Researcher: The target is an SDR family NAD(P)-dependent oxidoreductase from Bacillota: MKNILITGAANGIGYYLARQLLSEGYNVTVLDLKTDNLSSLCEEYDSLFSLTCDVRDLKQMEICVSKSVKKYGSIDCAVHNA

The starting antibody Fv, numbered sequentially along each chain, is: VH: EVQLQESGPSLVKPSQTLSLTCSVTGDSISSGAWSWIRKFPGNKLEYMGYINLGGRASYHPSLKSRISITRDTSKNQHYLQLSSVTTEDTATYYCANNRGVYWGEGTLVTVSA VL: DIVLTQSPATLSVTPGDSVSLSCRASQSVDTSLHWYQQKSHESPRLLIKYASTLLSGIPSRFSGSGSGTDFTLSINSVETEDFGMYFCQQRYSSPRTFGGGTKLEIK

Modeller: Every structure, gain, loss and neutral effect described here is computed rather than measured.

Researcher: What does heavy-chain Asn52Thr do in CDR-H2?

Modeller: It is predicted to be tolerated, with no clear gain, so the parent sequence stays. Threonine keeps asparagine's packing against target Ser23 and Tyr45 and its hydrogen bond to the Ser23 backbone, but drops the bond to the target Leu22 backbone, which seems dispensable.

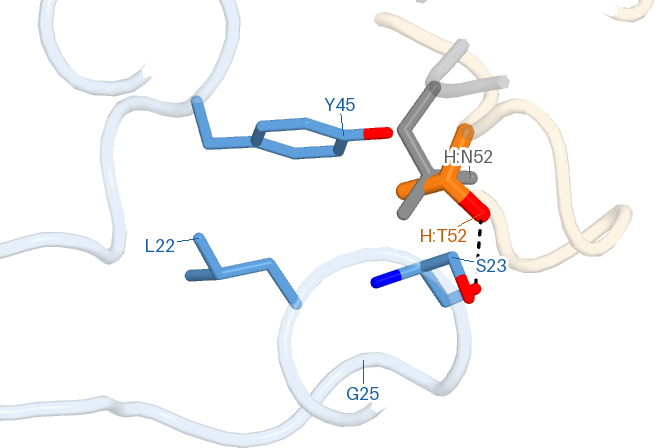
Heavy-chain Asn52Thr (old side chain gray, new orange) near target Leu22, Ser23 and Tyr45 (blue). Only one of the repeated predictions is pictured each time, with dashes for its possible hydrogen bonds; a bond that most other predictions lack is treated as absent in the text.

Researcher: And heavy-chain Tyr50Leu with light-chain Lys49Arg and Ser94Val?

Modeller: Predicted affinity falls sharply, and the candidate cannot be placed reliably. In the parent sequence, heavy-chain Tyr50 lies against target Tyr45 and Asp46 and hydrogen-bonds to the latter's backbone, while light-chain Lys49 pairs with target Glu43. Losing tyrosine's ring and hydroxyl may matter, but that substitution is not isolated.

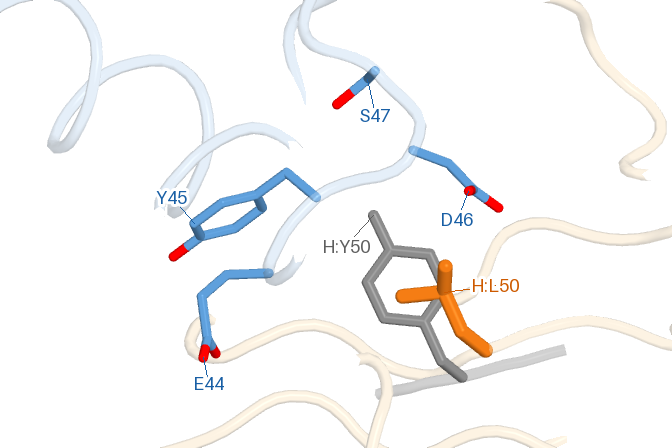
Heavy-chain Tyr50Leu near target Tyr45 and Asp46.

Researcher: What about heavy-chain Gly54Asn with light-chain Tyr50Phe and Arg96Lys?

Modeller: This candidate is far less likely to bind, by the model, and its pose is uncertain. Originally, light-chain Tyr50 rests on target Glu43, light-chain Arg96 forms a salt bridge with target Asp46, and heavy-chain Gly54 grazes target Ser23. Any of these changes could be responsible.

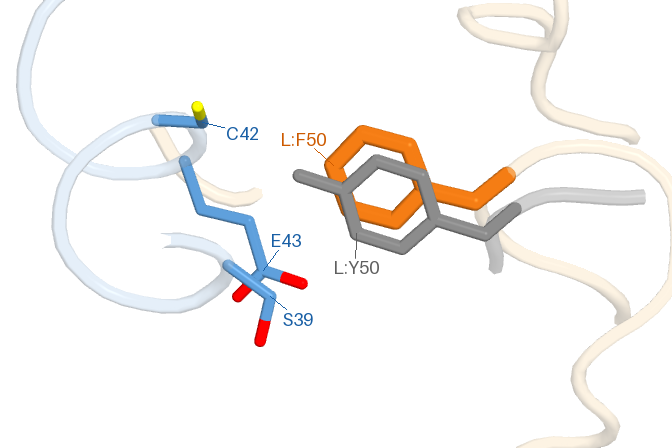
Light-chain Tyr50Phe near target Ser39 and Glu43.

Researcher: Light-chain Tyr50Asn alone, in CDR-L2?

Modeller: That is expected to reduce affinity. Where the ring packed against target Glu43, asparagine only brushes it and target Ser39. Light-chain Arg91 gains a bond to the target Glu43 backbone, apparently too little to replace the ring.

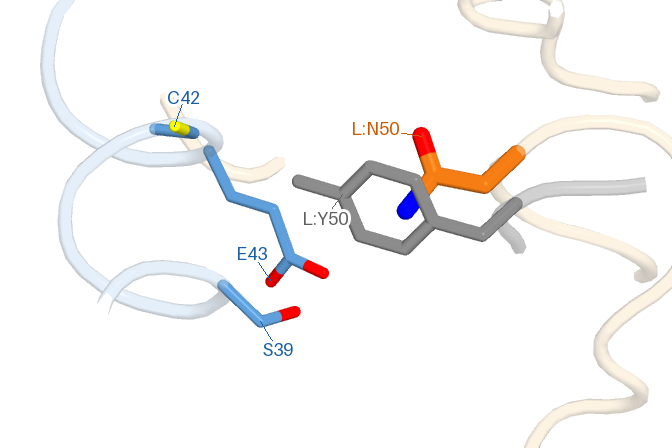
Light-chain Tyr50Asn near target Ser39 and Glu43.

Researcher: How do heavy-chain Leu53Ile, Gly54Ser and Asn98Arg fare?

Modeller: They are predicted to be very damaging, leaving no trustworthy pose. The original Asn98, in CDR-H3, hydrogen-bonds to target Asp46 and the target Glu44 backbone, and heavy-chain Leu53 leans on target Tyr45. Disturbing either position could explain it.

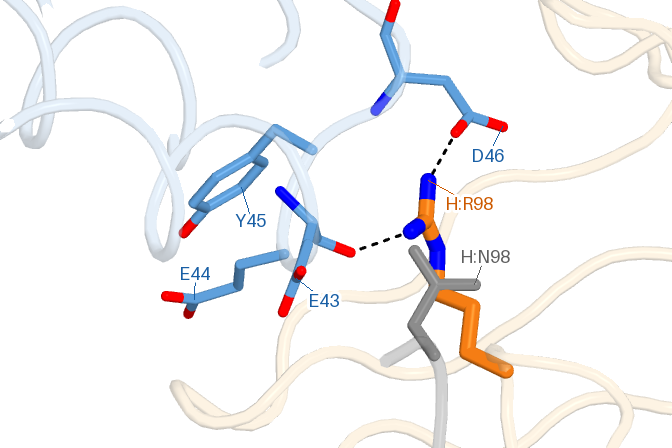
Heavy-chain Asn98Arg near target Glu44 and Asp46.

Researcher: Heavy-chain Leu53Lys and Arg99Lys with light-chain Ser93Ala?

Modeller: The combination is expected to hurt. Heavy-chain Lys53 gives up leucine's packing against target Tyr45. Heavy-chain Lys99 keeps the salt bridge to target Glu44 but loses that to Glu43. Light-chain Ala93 sheds a marginal contact with target Lys71.

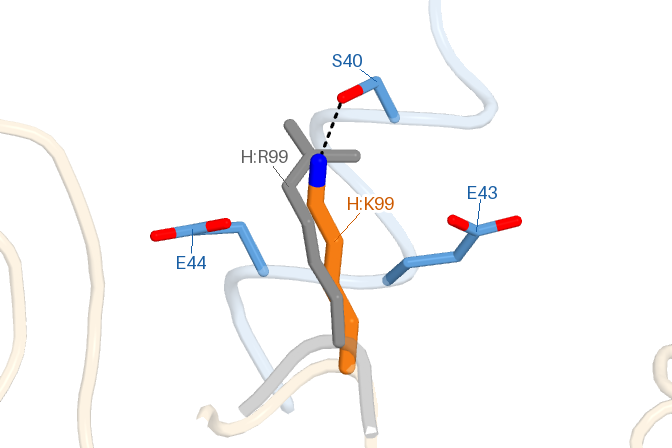
Heavy-chain Arg99Lys near target Ser40, Glu43 and Glu44.

Researcher: What does heavy-chain Asn98Arg do by itself?

Modeller: Predicted affinity falls steeply, with no dependable pose, so this substitution suffices for a large loss. Although the target is acidic here, long arginine probably cannot fit where compact asparagine bonds to target Glu44 and Asp46.

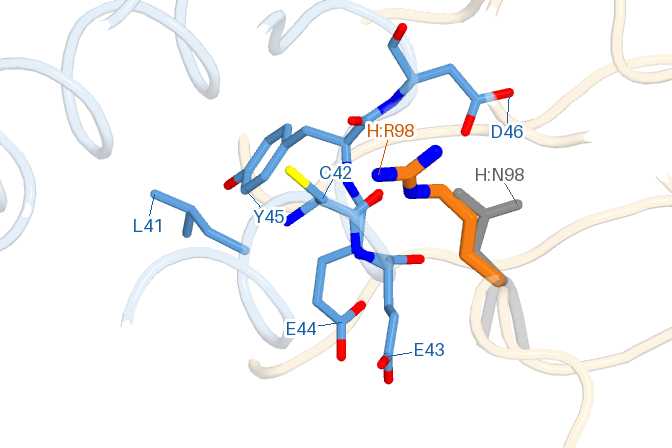
Heavy-chain Asn98Arg overlaid on the parent pose, near target Glu44, Tyr45 and Asp46.

Researcher: And heavy-chain Arg99Lys by itself?

Modeller: Predicted affinity rises, and this becomes the parent sequence. Lysine in CDR-H3 retains the hydrogen bond to target Ser40, packing against target Glu43 and Glu44, and the Glu44 salt bridge. It adds no contact, so the gain is unexplained. The earlier loss alongside it presumably involves the accompanying substitutions.

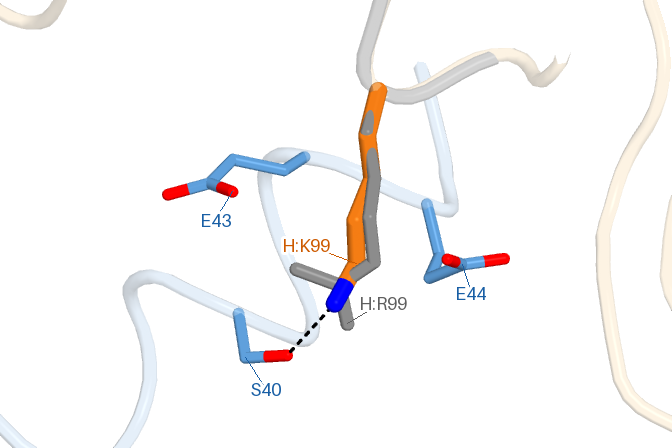
Heavy-chain Arg99Lys beside target Ser40, Glu43 and Glu44.

Researcher: Heavy-chain Asn52Ser and Lys99Arg with light-chain Ser94Thr?

Modeller: These are expected to reduce affinity. Heavy-chain Ser52 still touches target Tyr45 but loses the bonds to the target Leu22 and Ser23 backbones. The restored arginine packs without lysine's polar contacts, and heavy-chain Tyr47 and Tyr50 lose their bonds to target Asp46.

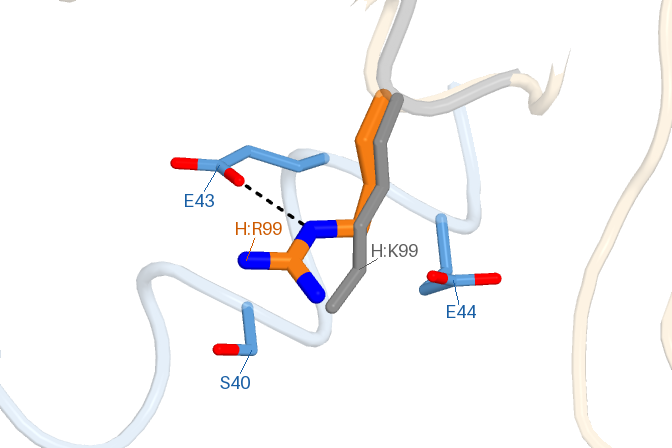
Heavy-chain Lys99Arg near target Ser40, Glu43 and Glu44.

Researcher: Heavy-chain Asn52Val and Arg56Lys with light-chain Tyr50His?

Modeller: Together they are expected to enhance affinity, and all carry forward. Light-chain His50 keeps a ring against target Glu43 and hydrogen-bonds to it and target Ser39, whereas tyrosine bonded to the Ser39 backbone. That may outweigh the hydrogen bonds lost by nonpolar heavy-chain Val52, though the credit cannot be separated. Heavy-chain Lys56 shifts from target Glu24 to Met1 and Gly25.

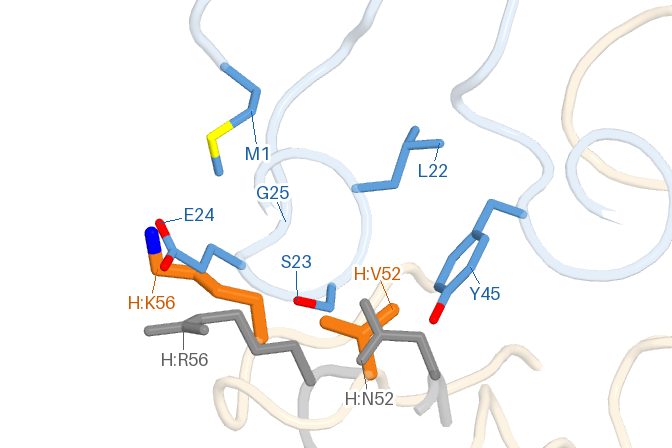
Heavy-chain Asn52Val and Arg56Lys near target Met1, Ser23, Glu24, Gly25 and Tyr45.

Researcher: How does heavy-chain Asn98Arg behave in this background?

Modeller: It is again predicted to be severely damaging, with no credible placement. Asparagine's bonds to target Glu44 and Asp46 appear to matter here too.

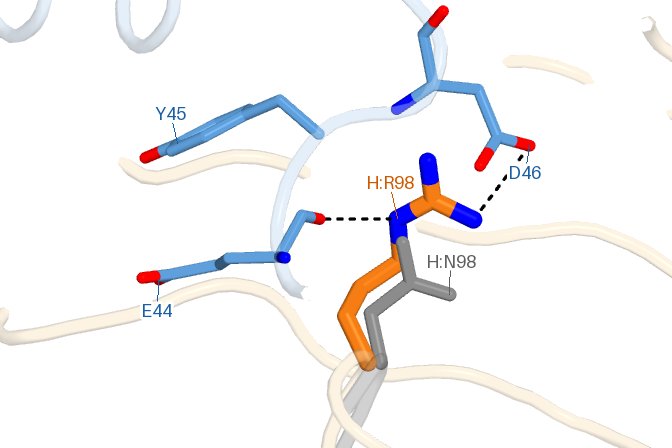
Heavy-chain Asn98Arg beside target Glu44, Tyr45 and Asp46.

Researcher: And the CDR-H2 reversion, heavy-chain Lys56Arg?

Modeller: Predicted affinity is essentially unchanged, so lysine stays. Both long, positive side chains lie against target Met1 and Gly25 and seem interchangeable here.

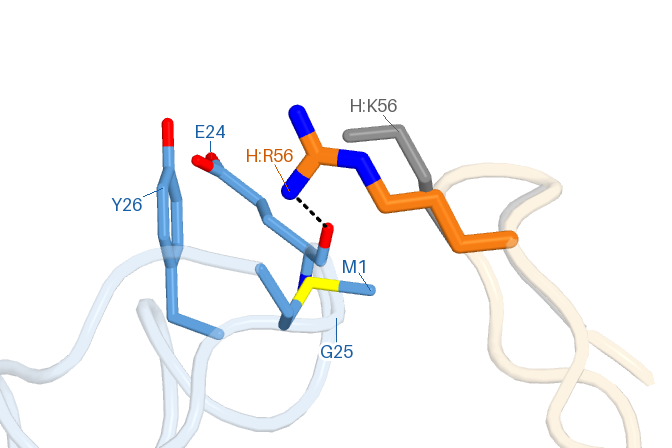
Heavy-chain Lys56Arg near target Met1, Glu24 and Gly25.

Researcher: Heavy-chain Gly32Tyr and Lys56Arg with light-chain His50Tyr?

Modeller: They are predicted to be tolerated, without displacing the parent sequence. Heavy-chain Tyr32, in CDR-H1, hardly reaches the target, and Arg56 on that chain keeps lysine's contacts. Light-chain Tyr50 loses histidine's bond to target Glu43, while heavy-chain Tyr47 regains one to target Asp46, perhaps compensating.

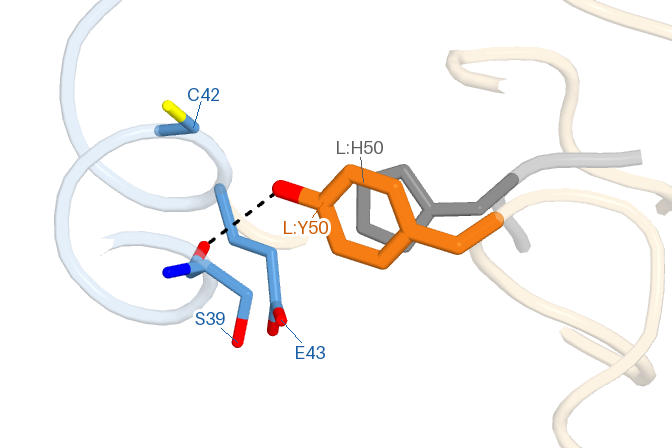
Light-chain His50Tyr near target Ser39 and Glu43.

Researcher: What about heavy-chain Leu53Ile, Gly54Ser and Lys99Arg?

Modeller: By the model, this candidate is less likely to bind. Yet isoleucine gains packing on target Ser23, serine adds a bond to that residue's backbone, and arginine forms salt bridges with target Glu43 and Glu44. These contacts do not explain the decline, though it agrees with the earlier preference for lysine.

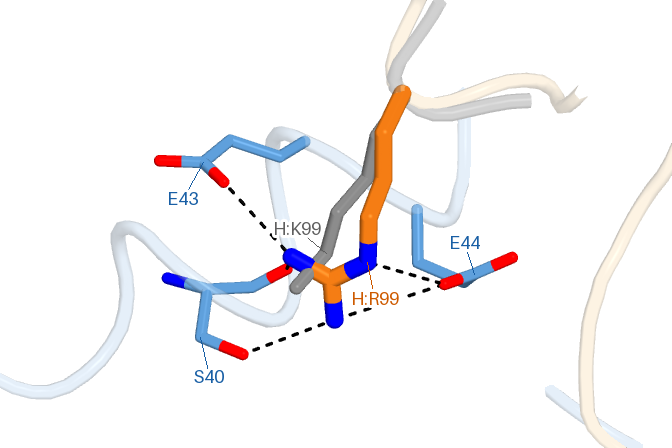
Heavy-chain Lys99Arg beside target Ser40, Glu43 and Glu44.

Researcher: Heavy-chain Gly32Tyr, Val52Thr and Lys56Arg?

Modeller: This set is predicted to be advantageous and is kept. Threonine preserves valine's packing and adds a hydrogen bond to the target Ser23 backbone. Arginine now forms a salt bridge with target Glu24, while the new tyrosine only grazes target Glu44. Heavy-chain Tyr47 regains its bond to target Asp46, and light-chain His50 loses its bond to target Ser39. Since Lys56Arg alone is neutral, the substitutions may cooperate.

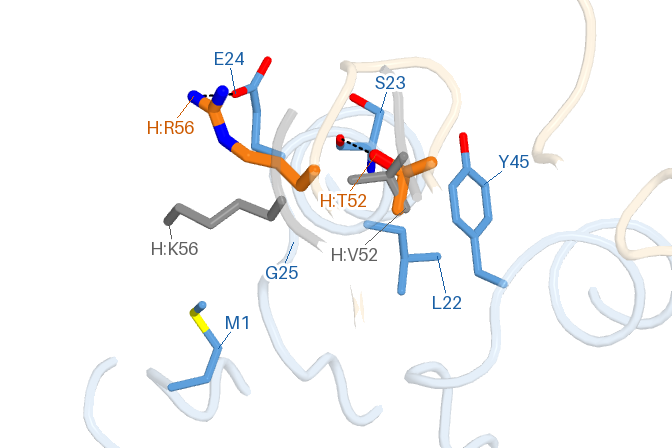
Heavy-chain Val52Thr and Lys56Arg near target Ser23, Glu24, Gly25 and Tyr45.

Researcher: Heavy-chain Ala33His with light-chain Lys49Arg and Ser94Tyr?

Modeller: They are expected to hurt badly, and no reliable pose emerges. Heavy-chain Ala33 sits against target Glu44 and bonds to it through its own backbone, so histidine may crowd it. The larger light-chain residues could also disturb the fit at target Glu43 and Asp46.

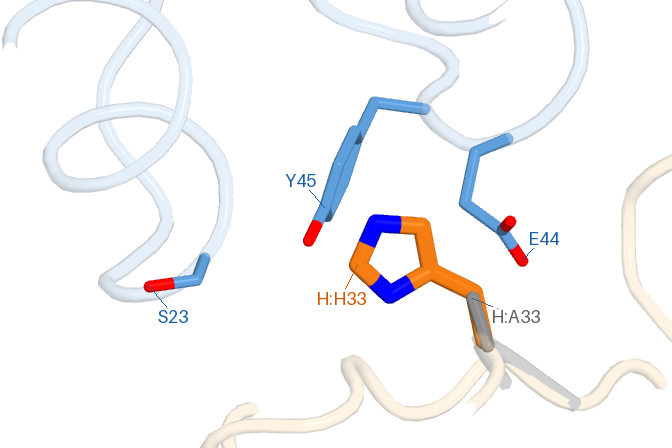
Heavy-chain Ala33His overlaid on the parent pose, near target Ser23, Glu44 and Tyr45.

Researcher: Heavy-chain Tyr32Phe, Arg56Tyr and Lys99Leu?

Modeller: Predicted affinity falls greatly. Phenylalanine remains peripheral. The new tyrosine and leucine preserve packing, but the salt bridges to target Glu24 and Glu44 disappear, as does the bond to target Ser40. Packing alone seems insufficient on this acidic surface.

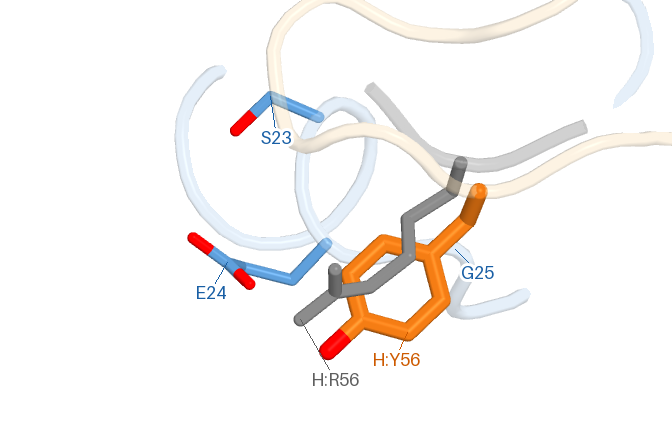
Heavy-chain Arg56Tyr near target Glu24 and Gly25.

Researcher: Which candidate is best overall?

Modeller: The one carrying heavy-chain Gly32Tyr, Asn52Thr and Arg99Lys with light-chain Tyr50His, whose predicted affinity is far above the starting design's: VH: EVQLQESGPSLVKPSQTLSLTCSVTGDSISSYAWSWIRKFPGNKLEYMGYITLGGRASYHPSLKSRISITRDTSKNQHYLQLSSVTTEDTATYYCANNKGVYWGEGTLVTVSA VL: DIVLTQSPATLSVTPGDSVSLSCRASQSVDTSLHWYQQKSHESPRLLIKHASTLLSGIPSRFSGSGSGTDFTLSINSVETEDFGMYFCQQRYSSPRTFGGGTKLEIK

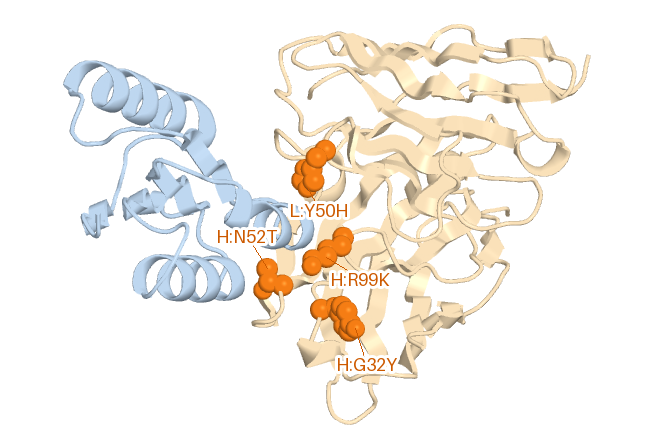
The final complex, with the target pale blue, the binder pale orange and side chains differing from the start as orange spheres.

Researcher: What does this target want from a binder?

Modeller: The predictions favor well-fitted positive charges around its acidic residues: heavy-chain Lys99 at target Glu44, heavy-chain Arg56 at target Glu24, light-chain Lys49 at target Glu43 and light-chain Arg96 at target Asp46. Light-chain position 50 suits a ring that can hydrogen-bond, such as histidine.

On the heavy chain, they favor compact Asn98 and aromatic Tyr47 and Tyr50 bonding to target Asp46, small Ala33 against target Glu44, and Thr52 and Leu53 against target Tyr45. They argue against arginine at heavy-chain position 98 above all, and prefer lysine to arginine at 99. Enlarging heavy-chain Ala33 or removing the positive charges also looks risky, though that evidence comes only from combined substitutions.